The target was a bacterial N-(5'-phosphoribosyl)anthranilate isomerase.

Target sequence: MAKVKICGITNLEDALLSQELGADFLGFILYPKSQRYINLEEAIKIKKHLKIPTVGVIVNEPLNTVKELLNYFDFIQLHGDEDCTYSISNRIIKVFRVKDKLPDIEKCWDENLILFDTLSDKYGGTGKSFNWNILKTLKRNFFVSGGLNEENVQHLKDIKPYAVDVASGVEEKPGKKNPDKLEKFIKRAKAL

Starting nanobody sequence: QVQLAESGGGLVQPGGSLRLSCSASGGISGIPVMGWYRQAPGKQRELVASISFILTDGTNYADSVKGRFTISRDNVEKRVYLEMNNLKPEDTAVYYCNAFTPNGDYWGQGTQVTVSS

Backbone model:
Amino acid sequence: MAKVKICGITNLEDALLSQELGADFLGFILYPKSQRYINLEEAIKIKKHLKIPTVGVIVNEPLNTVKELLNYFDFIQLHGDEDCTYSISNRIIKVFRVKDKLPDIEKCWDENLILFDTLSDKYGGTGKSFNWNILKTLKRNFFVSGGLNEENVQHLKDIKPYAVDVASGVEEKPGKKNPDKLEKFIKRAKAL
Amino acid sequence: QVQLAESGGGLVQPGGSLRLSCSASGGISGIPVMGWYRQAPGKQRELVASISFILTDGTNYADSVKGRFTISRDNVEKRVYLEMNNLKPEDTAVYYCNAFTPNGDYWGQGTQVTVSS
């Protein structure tokens, strides 16, 4: 049974629905170039209505910013090129972008949640699915993210991730969740 | 316990410019966001612009002021500025400095901006 993270929350309605449907984590993208960006004030206001863990998602912010954001979210997810100097708390989630091989996971992350972003770049042509089987040998807890939706999440059954992470795959448009997709995704992920 | 002091309001002709300034003092540790709201006669107070003191690029603007107003900050002094250009009669309002915290908002006393011929 995998835990479920719903990322790209931009409004209270979607946050409360995701929690009601059984999400285990909610992600707030604090990177302004994202189509799913939410400003810090709105994210903090939404968090006050939630009982499940919240994740602030950032890209290459200064270390001091990460220290301060830990006062407002249960976890901070590092989705840029952050190195081991950012291993300042066990509430950090380190993201590794994965193409065809497992990355070297530095020992500084041993006490942290890690997330594999498996969304392949789209410059190379046809959208072949990422081969999740390379994750089978990893003997630690990890999130699987990248291109997931209610139709493909069952392909992770043999991978046995700690959690699955989805943003656009459960949306009707960028920044707005689709209730039916959300419910189906959560139920199917929980059945893994 | 946070105290906000605004300055820079006044009377200006349409198309003119003003710069508002707000400083925060007293217990200012842990203020993640500051900004400007305005209230025109007979209307509700509305957001004009806000800026994060934590994130590198955390600005937010009302649609009615985008491209004309610019918010900026001084992290050391915990001061926020609002550059208002190409002012219009509908921008006439009392402008309030705001400091948002998880425990509640703090408000300045307001500064009048009047755009009239």

All structures and binding outcomes described here were predicted by computation, and none was measured in an experiment.

The first step mutated proline 32 to lysine and leucine 55 to arginine in the starting nanobody (numbered sequentially, not by an antibody scheme). Pro32, in CDR1, had rested against target Tyr72, and Leu55, in CDR2, against target Leu30 and Leu69. The result was a large predicted loss, and the starting design remained the baseline. No reliable binding pose emerged, plausibly because long, charged side chains had replaced two nonpolar contacts.

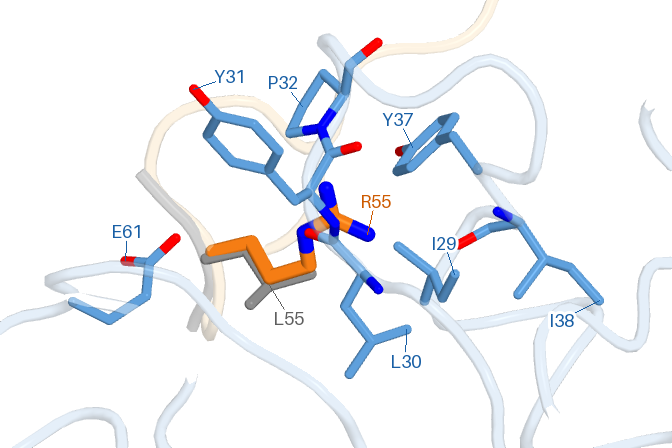
Leucine 55 to arginine, overlaid on the baseline pose near target Leu30, Tyr37 and Glu61, with the old side chain gray, the new one orange and target residues blue. Only one of the repeated predictions is pictured each time, with dashes for its possible hydrogen bonds; the description keeps to bonds found in a majority of the models.

The second step changed aspartate 57 to isoleucine, phenylalanine 100 to aspartate and asparagine 103 to aspartate. Asp57 had touched the target's Pro32, Phe100 in CDR3 had lain across target Glu41, Ile44 and Lys45, and Asn103 had no consistent partner. This was a poorer predicted binder, with an uncertain pose, and was dropped. An aspartate near target Glu41 may have been repelled, although its effect was not isolated.

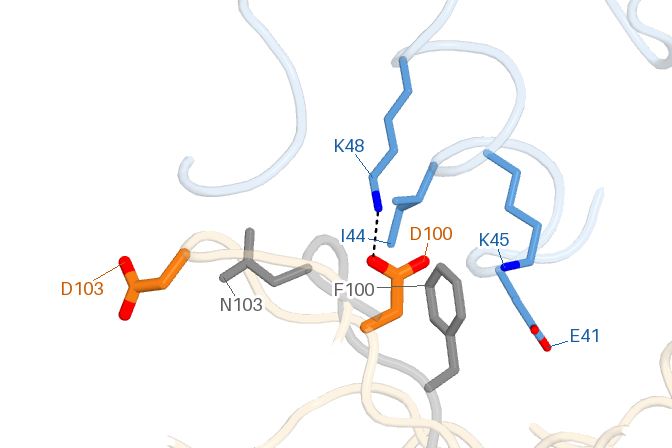
Phenylalanine 100 to aspartate and asparagine 103 to aspartate, with target Glu41, Ile44, Lys45 and Lys48.

Next came valine 33 to tryptophan and threonine 56 to lysine. Val33 had sat against target Leu40 and Glu41, while Thr56 had hydrogen-bonded to target Glu61. The pair was rejected after a large predicted loss. The nanobody could not be placed with confidence, perhaps because tryptophan needed more room than the valine site offered.

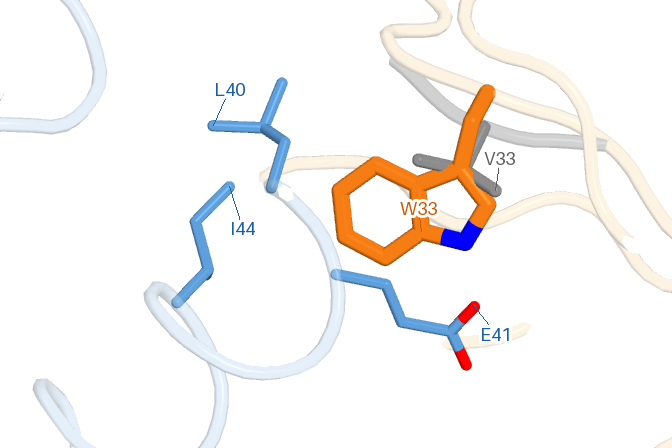
Valine 33 to tryptophan, beside target Leu40, Glu41 and Ile44.

The fourth step combined proline 32 to alanine, phenylalanine 53 to leucine and phenylalanine 100 to leucine. Binder Pro32 had contacted target Tyr72, Phe53 had only grazed target Glu68, and Phe100 had covered target Glu41, Ile44 and Lys45. A predicted gain followed, and all three mutations entered the baseline.

Ala32 still touched Tyr72 and added a backbone hydrogen bond to it. Leu53 made no lasting contact, and Leu100 touched only Glu41. Elsewhere, binder Tyr37 hydrogen-bonded to target Glu41, binder Pro102 reached target Asn71, and binder Asp105 formed a salt bridge with target Lys48, while binder Ile54 and Leu55 lost some packing. Replacing proline frees a backbone amide and relaxes the loop, which may have helped, but the credit could not be divided among the three.

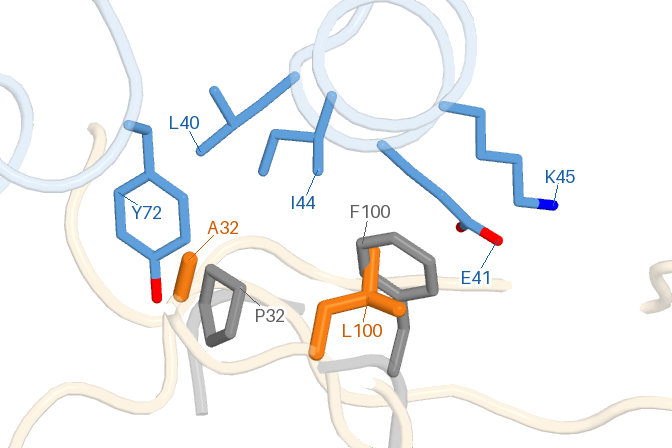
Proline 32 to alanine and phenylalanine 100 to leucine, with target Leu40, Glu41, Ile44, Lys45 and Tyr72.

A single mutation followed, isoleucine 54 to asparagine. Ile54 had nestled among target Leu40, Glu68 and Leu69, with a backbone hydrogen bond to target Thr65. The variant was a much poorer predicted binder and was discarded. It had no dependable pose, suggesting that the two target leucines needed a nonpolar partner. Burying an amide there would strip it of water while offering little in return.

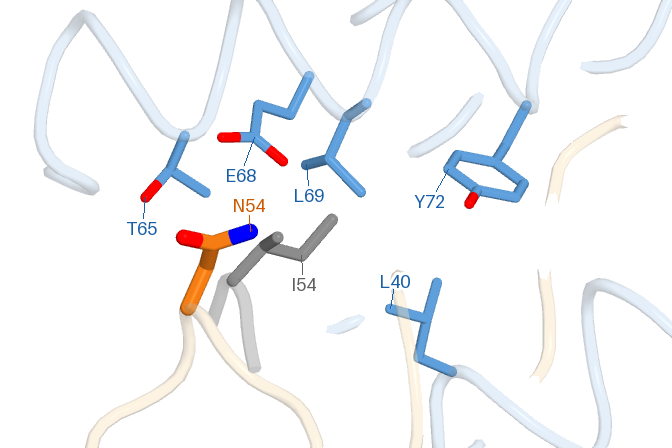
Isoleucine 54 to asparagine, overlaid on the baseline pose among target Leu40, Thr65, Glu68, Leu69 and Tyr72.

The sixth step paired valine 33 to glutamine with proline 102 to alanine. Val33 had touched target Leu40 and Glu41, and Pro102 had leaned on target Asn71 and Tyr72. The predicted loss was large, and the baseline stood. No convincing complex formed. Glutamine may have been too long or too polar, and alanine may have loosened CDR3.

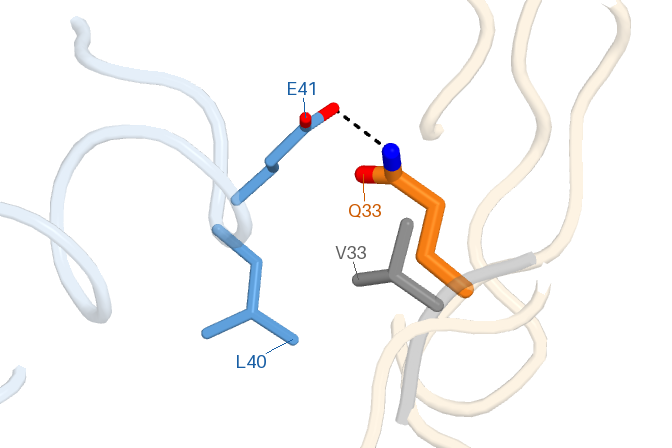
Valine 33 to glutamine, next to target Leu40 and Glu41.

The seventh step changed isoleucine 54 to leucine and leucine 100 to phenylalanine. Ile54 had packed against target Leu40, Glu68 and Leu69, and Leu100 against target Glu41. Together they gave a predicted loss, and neither was kept. Leu54 exchanged Leu69 for target Tyr72, while Phe100 recovered target Ile44 and Lys45. These contacts did not readily explain the loss.

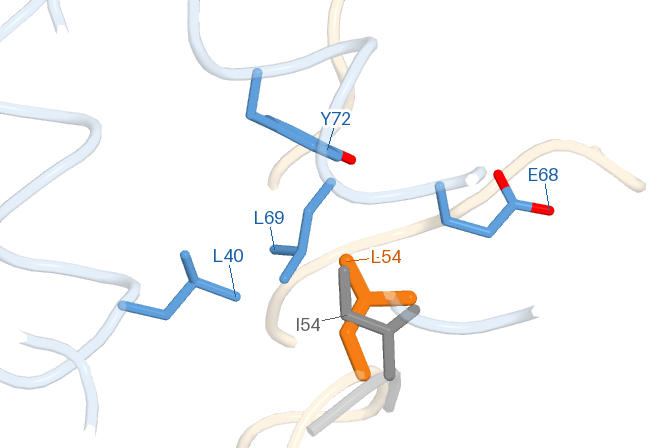
Isoleucine 54 to leucine, with target Leu40, Glu68, Leu69 and Tyr72.

Two CDR2 mutations came next, serine 50 to lysine and threonine 56 to serine. Ser50 had hydrogen-bonded to target Glu41, and Thr56 to target Glu61. The variant was a better predicted binder and became the baseline.

Lys50 lay against Glu41 and formed a salt bridge with it, whereas Ser56 had no regular contact. Binder Ser29 and Gly30 gained hydrogen bonds to target Glu68, and binder Ala32 took over from Val33 against target Leu40. The hydrogen bonds from binder Tyr37 and the Ile54 backbone disappeared. Pairing a positive charge with Glu41 seemed the likeliest benefit, though the lysine was not tested alone.

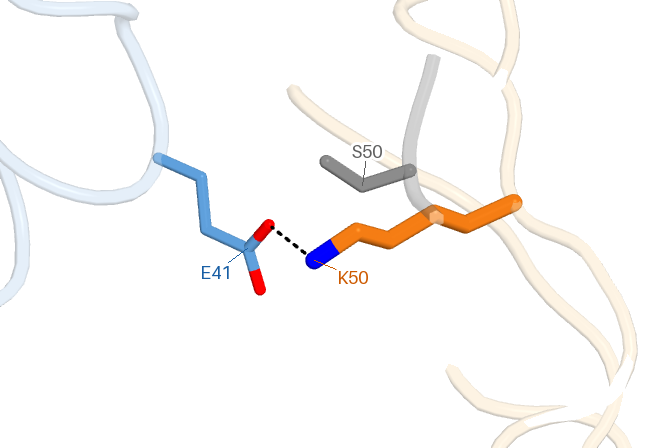
Serine 50 to lysine, beside target Glu41.

The ninth step tried isoleucine 54 to leucine by itself. In this baseline, Ile54 had touched target Leu40, Glu68, Leu69 and Tyr72. The mutation brought a predicted gain and was carried forward. Leu54 retained all four partners and added target Thr65, although binder Ser29 and Gly30 lost their bonds to Glu68. Leucine branches farther from the backbone than isoleucine and may have fitted better between the target helices. The loss in the seventh step could therefore have reflected the accompanying phenylalanine or the different residues at binder positions 50 and 56.

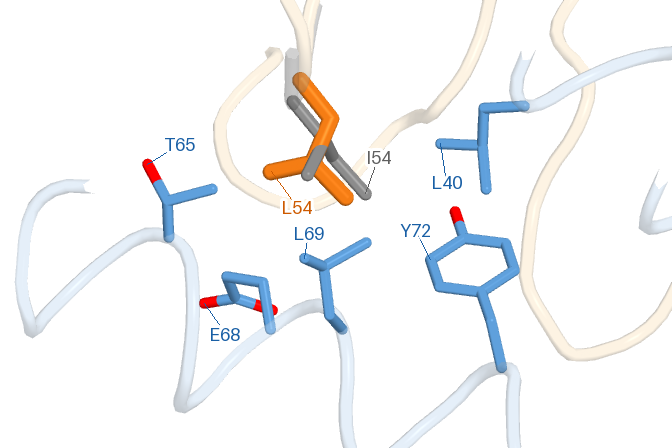
Isoleucine 54 to leucine, among target Leu40, Thr65, Glu68, Leu69 and Tyr72.

The tenth step mutated glycine 30 to tyrosine, valine 33 to asparagine and leucine 55 to isoleucine. Gly30 had made a backbone hydrogen bond to target Tyr72, Val33 had touched target Glu41, and Leu55 had lain among target Leu30, Leu40, Glu61 and Leu69. A large predicted loss left the baseline in place. With no trustworthy pose, added bulk at 30, polarity at 33 and altered branching at 55 all remained possible causes.

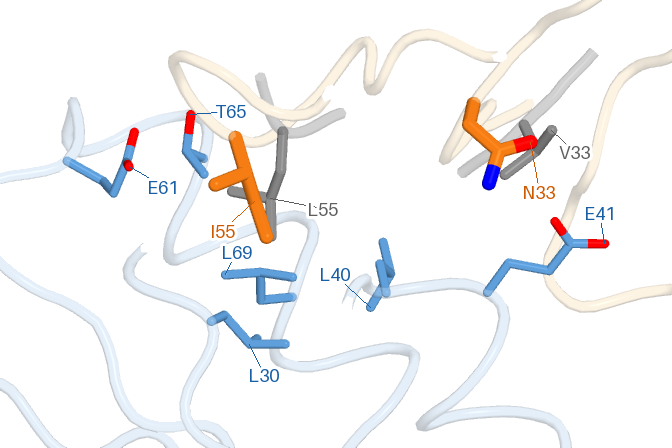
Leucine 55 to isoleucine and valine 33 to asparagine, with target Leu30, Leu40, Glu41, Glu61 and Leu69.

Proline 102 to methionine was then tested alone. Pro102 had rested on target Asn71 and Tyr72. This made a much poorer predicted binder, so proline stayed. Met102 touched the same two residues, but binder Asp57 lost its contacts with target Asn39 and Leu40, and binder Leu54 traded packing on target Thr65 for a backbone hydrogen bond. Proline's rigid ring may have helped seat the whole nanobody in a way that flexible methionine could not.

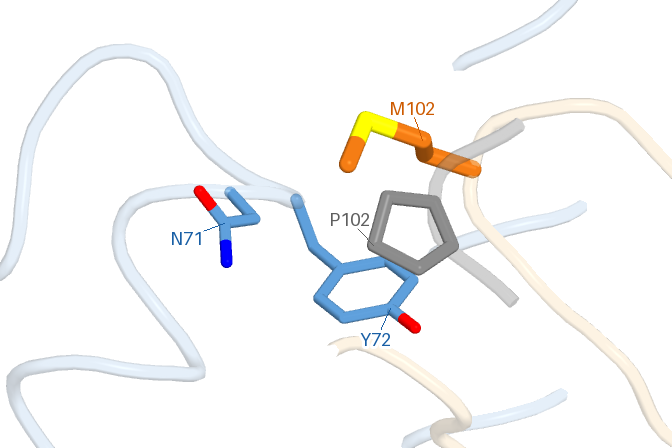
Proline 102 to methionine, beside target Asn71 and Tyr72.

The twelfth step changed alanine 32 to proline and lysine 50 to aspartate. Ala32 had touched target Leu40 and Tyr72, with a backbone hydrogen bond to the latter, and Lys50 had paired with target Glu41. The outcome was a large predicted loss, and both were set aside. No reliable pose was found. Aspartate probably turned attraction to Glu41 into repulsion, and proline may have removed the backbone bond.

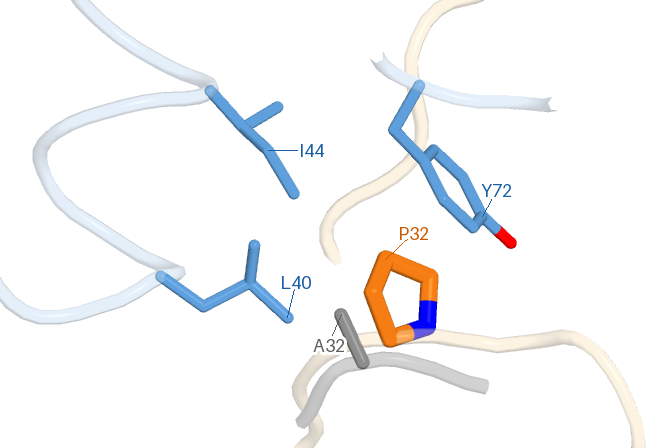
Alanine 32 to proline, with target Leu40, Ile44 and Tyr72.

Three mutations followed: leucine 54 to isoleucine, leucine 100 to isoleucine and aspartate 105 to glutamate. Leu54 had contacted target Leu40, Thr65, Glu68, Leu69 and Tyr72, Leu100 had touched target Glu41 and Ile44, and Asp105 had just brushed target Lys48. Although chemically conservative, the set produced a large predicted loss and was rejected.

Ile54 lost Thr65, Ile100 lost Ile44 while gaining a backbone hydrogen bond to Tyr72, and Glu105 found no stable partner. Binder Asp57 also lost its hydrogen bond to the target's Tyr37. Side-chain shape appeared to matter, in agreement with the ninth step.

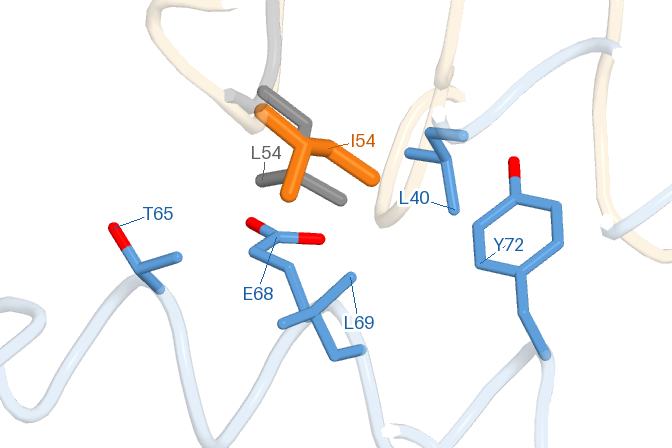
Leucine 54 to isoleucine, among target Leu40, Thr65, Glu68, Leu69 and Tyr72.

The fourteenth step combined leucine 55 to alanine with leucine 100 to tyrosine. Leu55 had packed against target Leu30, Leu40, Glu61 and Leu69, and Leu100 against target Glu41 and Ile44. The variant, a far poorer predicted binder, was not kept.

The pose shifted, Ala55 made no persistent contact, and binder Leu54 lost target Thr65, Glu68 and Tyr72. Tyr100 touched Ile44 and hydrogen-bonded to target Lys48 and Tyr72, while binder Leu53 moved onto Leu40 and Glu68. These new contacts apparently could not replace the packing of Leu54 and Leu55.

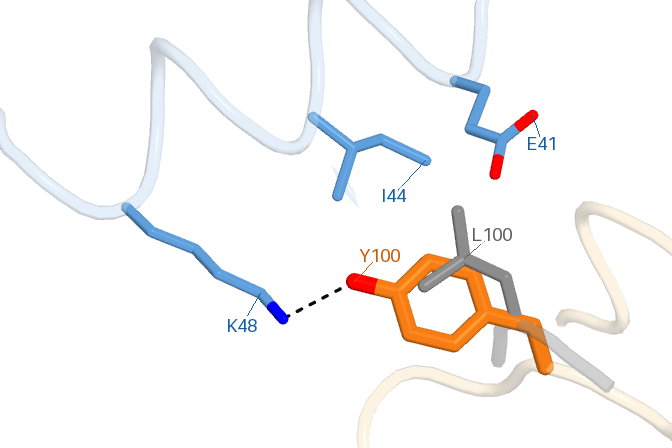
Leucine 100 to tyrosine, with target Glu41, Ile44 and Lys48.

Next were alanine 32 to isoleucine and leucine 55 to phenylalanine. Ala32 had sat against target Leu40 and Tyr72, and Leu55 against target Glu61 and the three nearby leucines. A large predicted loss ruled the pair out, and the pose was uncertain. Both replacements were nonpolar but larger, so crowding at either site was a reasonable explanation.

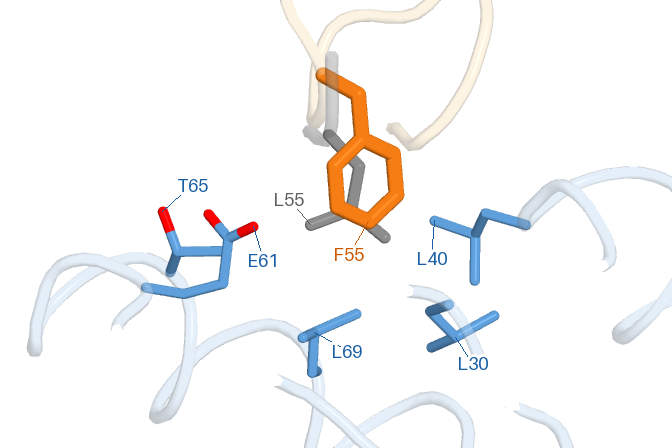
Leucine 55 to phenylalanine, overlaid on the baseline pose near target Leu30, Leu40, Glu61, Thr65 and Leu69.

The sixteenth step mutated glycine 30 to histidine, leucine 55 to asparagine and threonine 101 to arginine. Gly30 had bonded through its backbone to target Tyr72, which Thr101 had only skimmed, and Leu55 had occupied the target's leucine patch. The predicted loss was large, and the baseline was retained. No credible pose emerged. A polar amide probably suited that patch poorly, though either of the other mutations could have contributed.

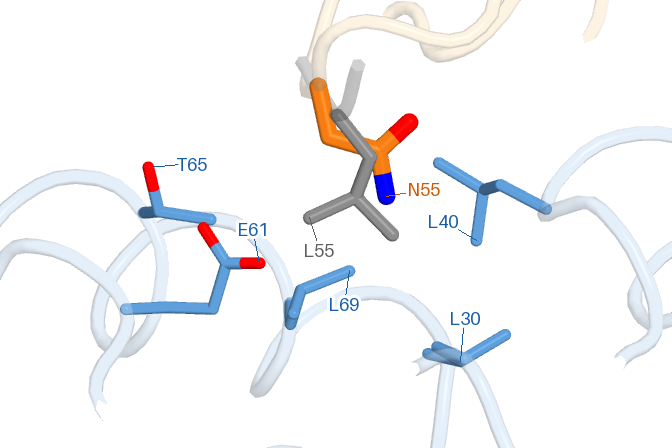
Leucine 55 to asparagine, with target Leu30, Leu40, Glu61, Thr65 and Leu69.

The seventeenth step paired leucine 54 to arginine with proline 102 to methionine. Leu54 had lain between target Leu40 and the helix bearing Thr65, Glu68, Leu69 and Tyr72, and Pro102 against target Asn71 and Tyr72. This was a much poorer predicted binder and was discarded. Its position on the target was unresolved. Methionine had already been unfavorable alone, and arginine presumably added the cost of a charge in a largely nonpolar site.

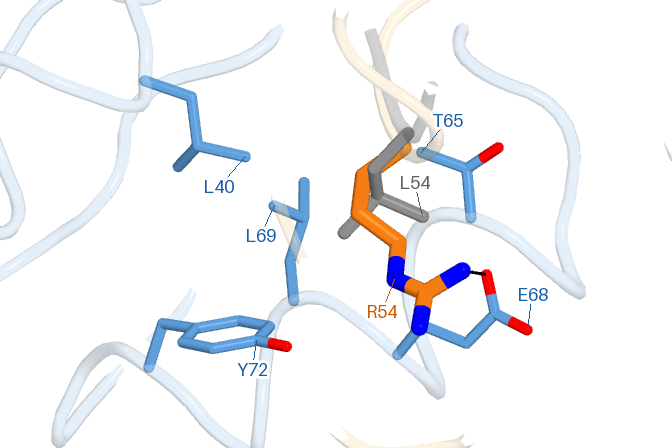
Leucine 54 to arginine, among target Leu40, Thr65, Glu68, Leu69 and Tyr72.

The best design overall was the baseline from the ninth step, a far better predicted binder than the start, with a confidently modelled interface. Its new residues were Ala32, Lys50, Leu53, Leu54, Ser56 and Leu100.

Final nanobody sequence: QVQLAESGGGLVQPGGSLRLSCSASGGISGIAVMGWYRQAPGKQRELVAKISLLLSDGTNYADSVKGRFTISRDNVEKRVYLEMNNLKPEDTAVYYCNALTPNGDYWGQGTQVTVSS

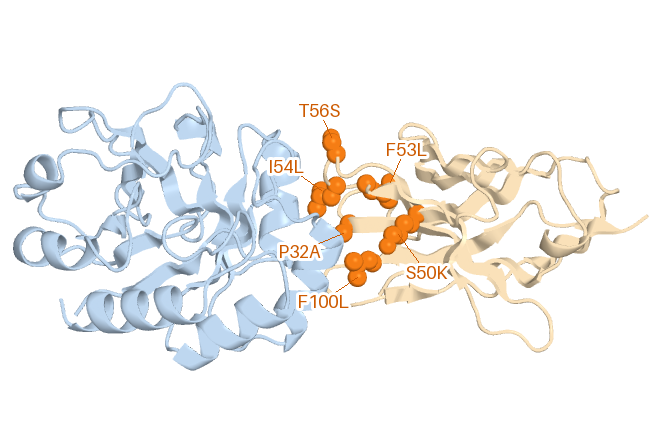
The whole final complex, with the target pale blue, the nanobody pale orange and side chains that differ from the start as orange spheres.

Against this target, the predictions favored leucines at binder positions 54 and 55, covering the nonpolar patch of target Leu30, Leu40 and Leu69. Around target Tyr72, they favored small CDR1 residues, Gly30 and Ala32, that made backbone hydrogen bonds, together with a rigid Pro102 in CDR3. Target Glu41 was best matched by a positive Lys50, flanked by the binder's compact Val33 and by Leu100, which also reached target Ile44. Binder Asp57 supplied hydrogen bonds to target Tyr37 and the backbone of target Leu40.

The clearest things to avoid, each shown by a single mutation, were asparagine at 54 and methionine at 102. Combined mutations argued more tentatively against changing the size, shape or polarity of Leu55, placing bulky residues at 30 or 32, making 33 large or polar, and putting negative charge at 50 or 100, near target Glu41.